# Side-chain replacements in a nanobody against a Bacteroidota nuclear pore complex subunit

The target is a Bacteroidota protein annotated as a nuclear pore complex subunit, possibly a single domain of it.

Target: MGPLHIAPTVKTPEIVFQAEDQRLVLSGRSIPENAVDFYRPILDWAQGIPEDFKLTVQVQLEYFNTSSSKCLLDLFKRLEQSQSLEVQWYFDADDEDMLEAGEDYDHIVNVPFKFVEIDPEA

Starting nanobody, numbered sequentially: QVQLVESGGGLVQPGGSLRLSCAASGIIIDDAILGWYRQAPGKQRELVARSFTEDSTLYADSVKGRFTISRDNDKSTVYLQMNSLKPEDTAVYYCNIIYDPPATSRRVRSWGQGTQVTVSS

In silico complex, binder last:
Amino acid sequence: MGPLHIAPTVKTPEIVFQAEDQRLVLSGRSIPENAVDFYRPILDWAQGIPEDFKLTVQVQLEYFNTSSSKCLLDLFKRLEQSQSLEVQWYFDADDEDMLEAGEDYDHIVNVPFKFVEIDPEA
Amino acid sequence: QVQLVESGGGLVQPGGSLRLSCAASGIIIDDAILGWYRQAPGKQRELVARSFTEDSTLYADSVKGRFTISRDNDKSTVYLQMNSLKPEDTAVYYCNIIYDPPATSRRVRSWGQGTQVTVSS
Repeated sequence: MGPLHIAPTVKTPEIVFQAEDQRLVLSGRSIPENAVDFYRPILDWAQGIPEDFKLTVQVQLEYFNTSSSKCLLDLFKRLEQSQSLEVQWYFDADDEDMLEAGEDYDHIVNVPFKFVEIDPEA
Repeated sequence: QVQLVESGGGLVQPGGSLRLSCAASGIIIDDAILGWYRQAPGKQRELVARSFTEDSTLYADSVKGRFTISRDNDKSTVYLQMNSLKPEDTAVYYCNIIYDPPATSRRVRSWGQGTQVTVSS
């Protein structure tokens, strides 16, 4: 697996592949002005994943714009070919929109989703 | 300002068909995520269909195989073709669009006013 590390900005999330844990983590805000350009290296990285590679994807986004939503769909569809993929979708307990977004992906793509509720008090 | 106006609802017998339309103004729907929701009396509003792209759609299990969401980008219109209608499909149907307005960084949802569909003998 190749490395992947994208530092966060005010408008773009941190993307980190943690090779020791076989884990891809997306965190922060995803509101890029050009989502296709931002997500292209992530999608290219995903193209190199071996079919038998076990990968966990943790999506810990605070929120995202519509163009990012489509790029995330493309990412999950690219990863759908992996035999051992799990998506862990994090959402604040009071964020019904984030939960619904994860549920939409779960229904569209053939990938197991685990929904992780974040307690605002924590 | 985005406005969504649903039409095409009405009274229909079980087994019948209806086509709902949602005319969008103030937005180019080409890149939007489109949806239809419904709310029956005494129930929570539920997602019926969503379209991310022409090739990526989802449907509630209760309507899968009977309902089809589609779009006409040139007319800025979202459709819901409803076939083999059942009394359980009786509800107010709402059009929904998710998009990125130019002035804000967050995606925004816009809703129509709803159109009544009644399926009864």

All structures, and the effects of each replacement on binding, are computed predictions rather than measurements.

## 1. R106→E

Binder R106, in CDR3, packs against target Y63. For the R106→E variant, we would expect stronger binding than for the starting design, and it becomes the parent. The glutamate forms a salt bridge with target R29 and packs on target I31. Reversing the charge probably turns an unfavorable neighbor into a partner.

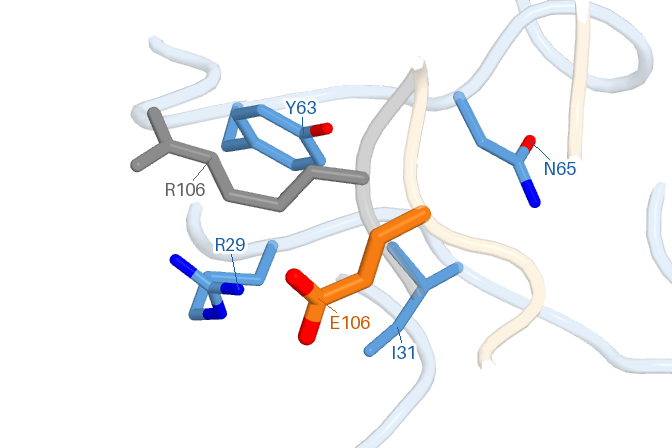
R106→E near target R29, I31, Y63 and N65, with the old side chain gray, the new one orange and target residues blue. The close-ups each come from a single predicted structure, whose polar contacts are dashed; some don't hold up in repeat predictions, and the text doesn't count them.

## 2. A32→G + S56→A

Binder A32 (CDR1) has no steady contact, while S56 (CDR2) hydrogen-bonds to target K77. If both replacements are made, binding is likely to be better, and both are carried forward. A56 only grazes the target, but the backbones of binder D30, G32 and F52 now hydrogen-bond to target K70, in place of D31. Glycine may let CDR1 settle around the lysine, although its effect is not isolated.

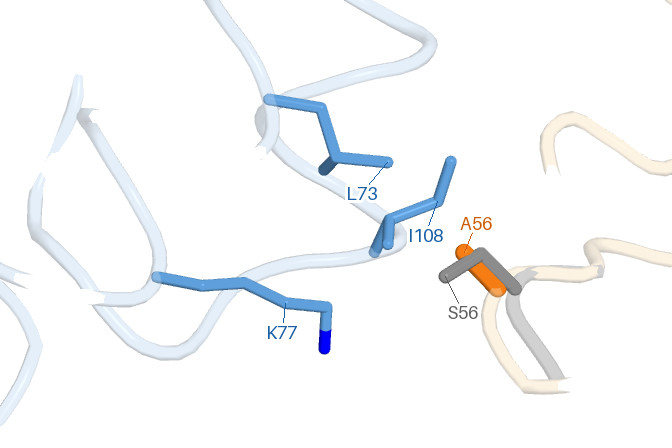
S56→A beside target L73, K77 and I108.

## 3. S105→N + R107→E

In CDR3, the S105 backbone hydrogen-bonds to target N65, while R107 packs on target Y63 and bonds to Y63 and F64. With these replacements, predicted binding holds steady, and the parent stays. N105 adds hydrogen bonds to target I31, P32 and N65, and E107 gains one to T66 but loses the packing and the F64 bond. Extra polar contacts may only repay the cost of displacing water.

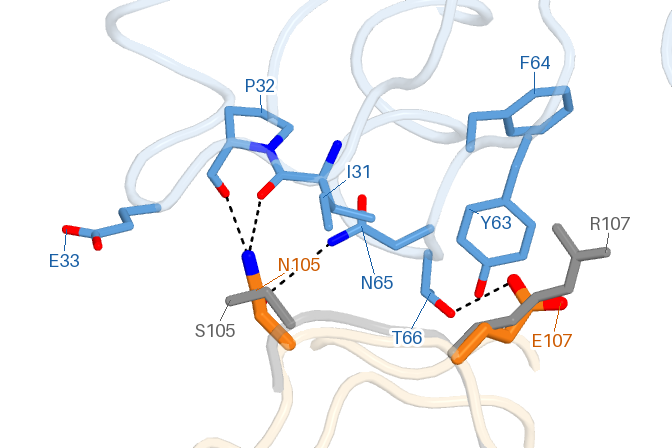
S105→N + R107→E along target I31–E33 and Y63–T66.

## 4. I98→E + P101→D

Within CDR3, I98 lightly brushes target T66 and P101 has no steady partner. We would expect this variant to bind more strongly than the parent, which it succeeds. E98 packs on T66 and hydrogen-bonds to it, whereas D101 remains free of steady contacts. A carboxylate plausibly suits the threonine hydroxyl, but removing the proline could also matter.

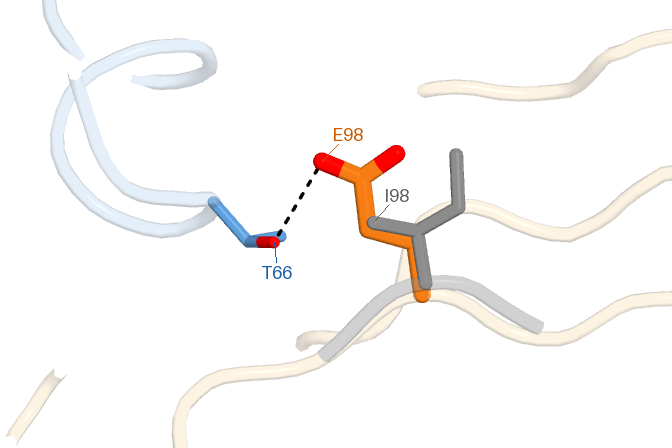
I98→E next to target T66.

## 5. E98→D + D100→S + S105→G + R109→Y

Binder E98 engages target T66, D100 hydrogen-bonds across target N65–S67, the S105 backbone bonds to N65, and R109 skims target D97. If these CDR3 replacements are made, binding is likely to be far poorer, so none is kept. D98 scarcely reaches T66, S100 loses the bonds to N65 and S67, G105 loses its N65 bond, and Y109 finds no partner. The combined thinning of this network is the probable cause.

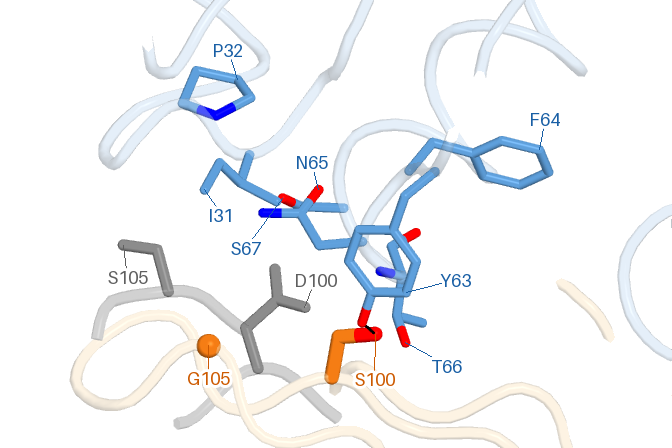
D100→S + S105→G beside target I31, P32 and Y63–S67.

## 6. I28→L + R107→Q

Binder I28 (CDR1) makes no steady contact, and R107 meets target Y63 through packing and a backbone hydrogen bond. With this pair, modelled binding is essentially unchanged, and the parent is retained. Q107 keeps the backbone bond and gains a bond to target T66, while binder E98 loses its hold there. The exchange may simply balance out.

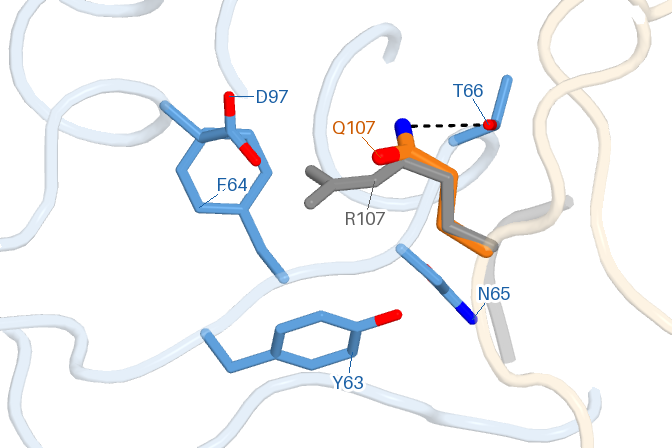
R107→Q near target Y63–T66 and D97.

## 7. A103→E + S105→Y + R107→Q + R109→E

In CDR3, A103 has no steady contact, S105 and R107 bond through their backbones to target N65 and Y63, R107 also packs on Y63, and R109 grazes target D97. For this variant, we would expect stronger binding, and it becomes the parent. Both backbone bonds survive, and binder Y105 packs on target I31 and E33. Neither new glutamate makes steady contact, and binder E98 leaves target T66. Broader coverage of the target loop may help, but no single replacement can be credited.

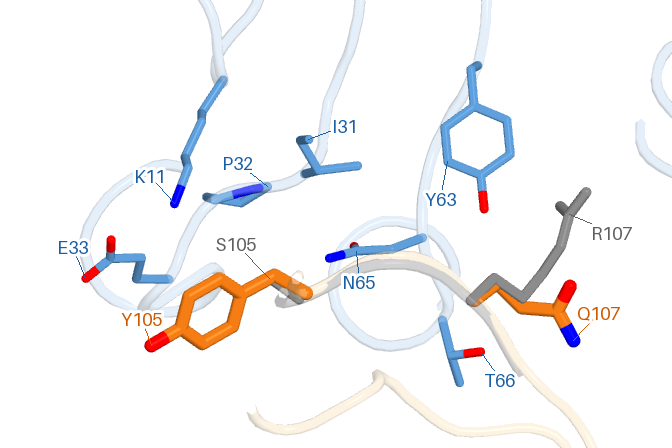
S105→Y + R107→Q among target K11, I31–E33, Y63, N65 and T66.

## 8. F52→D + Y105→Q

Binder F52 (CDR2) packs on target L73, Y105 and I108, while the binder's own Y105 lies against target I31 and E33. If both are replaced, binding is likely to be poorer, and the parent stands. Q105 preserves its packing and adds a hydrogen bond to target K11. D52 gains a salt bridge with target K70 but loses target Y105 and I108, suggesting that an ion pair poorly repays the lost hydrophobic contact.

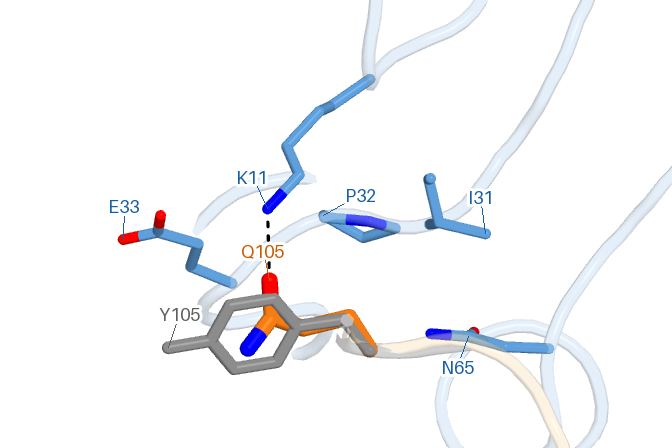
Y105→Q near target K11, I31–E33 and N65.

## 9. R50→E + F52→V + A56→L + Y105→L

In CDR2, R50 forms a salt bridge with target D104, F52 covers the hydrophobic patch, and A56 grazes its edge; binder Y105 rests on target I31 and E33. With these replacements, predicted binding weakens sharply, and the design is set aside. L56 reaches target L73 and L105 keeps the loop contacts, but E50 loses the salt bridge and V52 loses its packing. These two losses probably dominate.

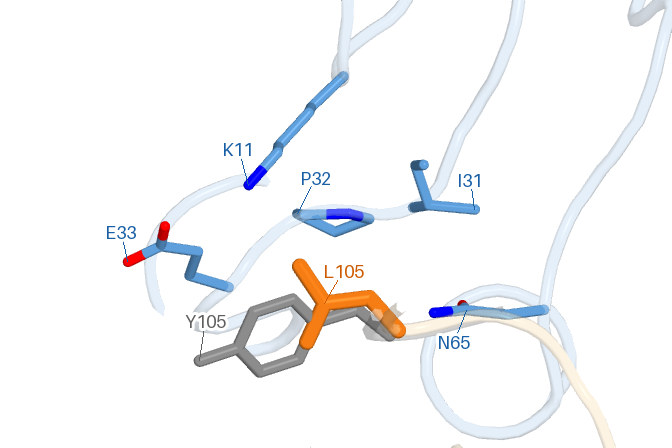
Y105→L near target K11, I31–E33 and N65.

## 10. D31→Q + Y105→N

Binder D31 (CDR1) only brushes target T66 and K70, and binder Y105 contacts target I31, E33 and N65. We would expect this variant to bind on par with the parent, which remains in place. Both new residues reproduce the old contacts, so position 105 apparently does not require an aromatic ring.

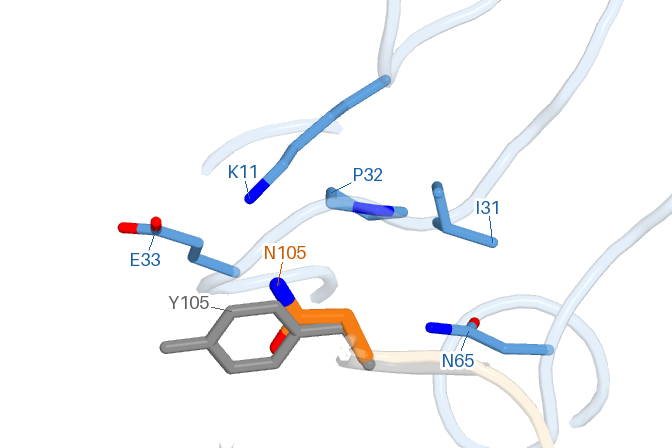
Y105→N near target K11, I31–E33 and N65.

## 11. F52→H + A56→M + L58→R + D100→L

Binder F52 and, marginally, A56 touch the patch around target L73, L58 (CDR2) packs on target D104, H107 and I108, and D100 grips target N65–S67. If all four are replaced, binding is likely to be far poorer, and none is adopted. The complex cannot be modelled reliably, so the new contacts are unknown. Leucine cannot supply the aspartate's side-chain hydrogen bonds, one plausible cause among several.

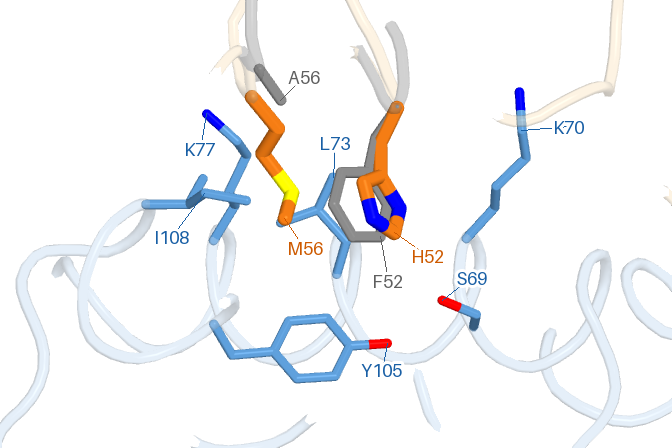
F52→H + A56→M laid onto the parent's pose, with target S69, K70, L73, K77, Y105 and I108.

## 12. L58→I + D100→S

Binder L58 lies on target D104, H107 and I108, and D100 both packs on and bonds to target N65–S67. With this pair, predicted binding weakens, leaving the parent unchanged. I58 loses H107. S100 keeps the hydrogen bonds here but no longer packs on T66 or S67. Either the looser fit or the missing charge could contribute.

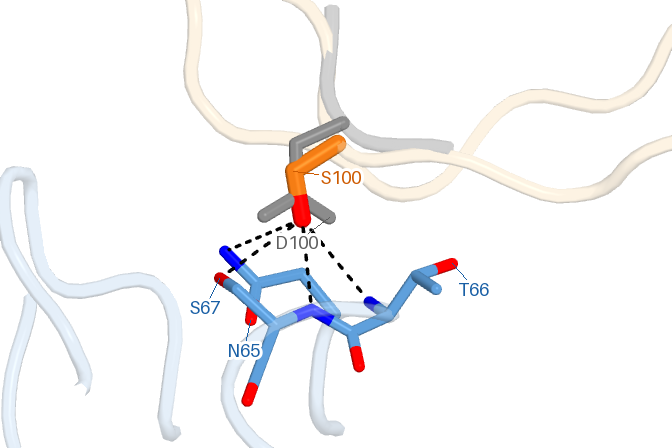
D100→S against target N65, T66 and S67.

## 13. D31→L + L58→R

Binder D31 sits at the fringe of target T66 and K70, while L58 rests on target D104, H107 and I108. For this variant, we would expect binding similar to the parent's, and it is not carried forward. L31 remains peripheral. R58 retains the packing, extends it to target E103 and forms a salt bridge with D104. Its long aliphatic stem probably stands in for leucine, with no evident net gain from the charge.

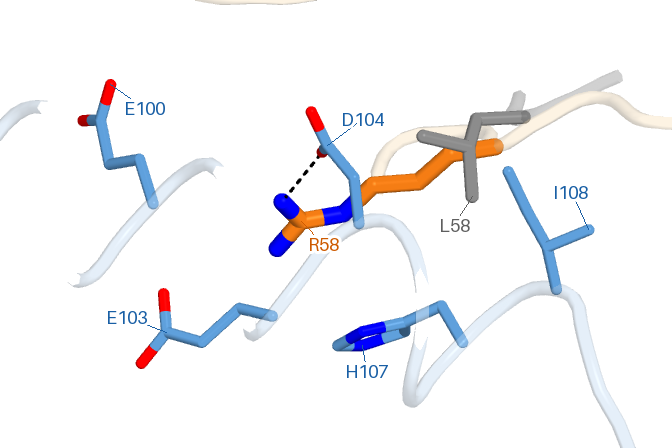
L58→R beside target E100, E103, D104, H107 and I108.

## 14. F52→Q + D100→R

Binder F52 contacts target L73, Y105 and I108, and D100 bonds to target N65–S67. If both replacements are made, binding is likely to be much poorer, so the parent is kept. No dependable arrangement of the complex emerges. Losing the phenyl ring and the carboxylate together may undermine separate anchors at once.

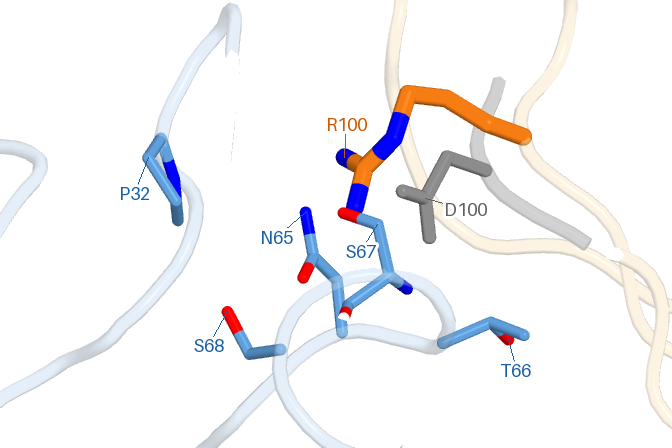
D100→R laid onto the parent's pose, with target P32 and N65–S68.

## 15. I33→V + D100→R

Binder I33 (CDR1) packs on target T66, which D100 also engages. With these replacements, predicted binding falls steeply, and neither is retained. The binder's placement is again uncertain. Because I33→V is conservative, suspicion falls on arginine, a bulky cation ill suited to the backbone NH groups at the start of a helix.

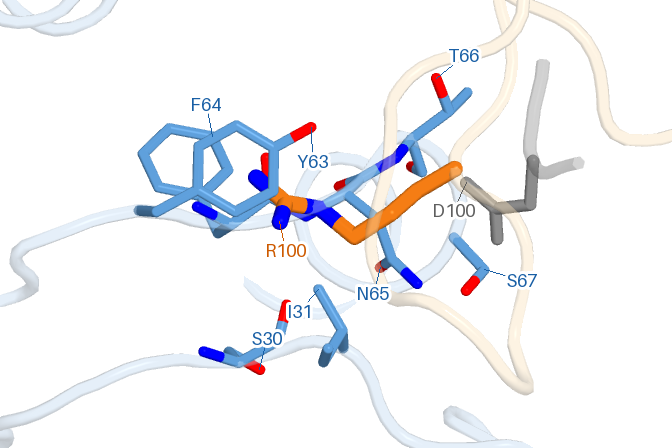
D100→R laid onto the parent's pose, with target S30, I31 and Y63–S67.

## What the target favors

Design 7 is the best overall, with a confidently modelled interface and far stronger predicted binding than the starting nanobody. It carries A32→G + S56→A + I98→E + P101→D + A103→E + S105→Y + R106→E + R107→Q + R109→E.

Final sequence: QVQLVESGGGLVQPGGSLRLSCAASGIIIDDGILGWYRQAPGKQRELVARSFTEDATLYADSVKGRFTISRDNDKSTVYLQMNSLKPEDTAVYYCNIEYDDPETYEQVESWGQGTQVTVSS

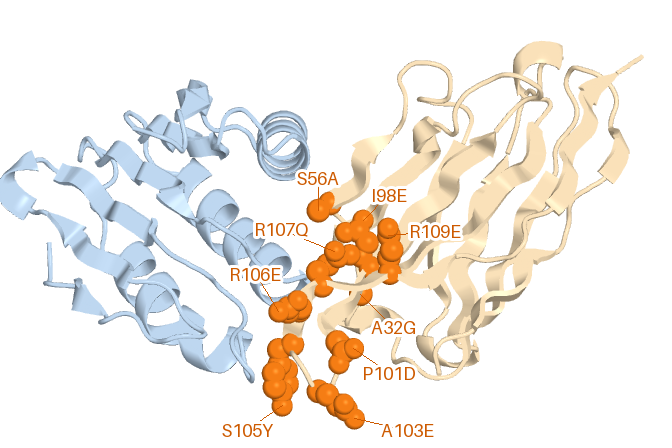
The final complex, with the target pale blue, the binder pale orange and side chains that differ from the start as orange spheres.

The predictions favor aspartate at binder position 100, hydrogen-bonding to target N65–S67, and phenylalanine at 52, covering target L73, Y105 and I108. Around these, they favor glutamate at 106 opposite target R29, arginine at 50 opposite target D104, and leucine or arginine at 58 reaching target H107. Backbone groups also carry the interface: binder 30, 32 and 52 hold target K70, while 99, 105 and 107 bond to target T66, N65 and Y63. The side chains at binder 31, 105 and 107 appear more tolerant.

The predictions disfavor smaller or polar residues at 52, serine, leucine or arginine at 100, and an acid at 50, although each was tested only alongside other replacements. Additional hydrogen bonds or salt bridges do not by themselves ensure stronger predicted binding, especially when they come at the expense of packing.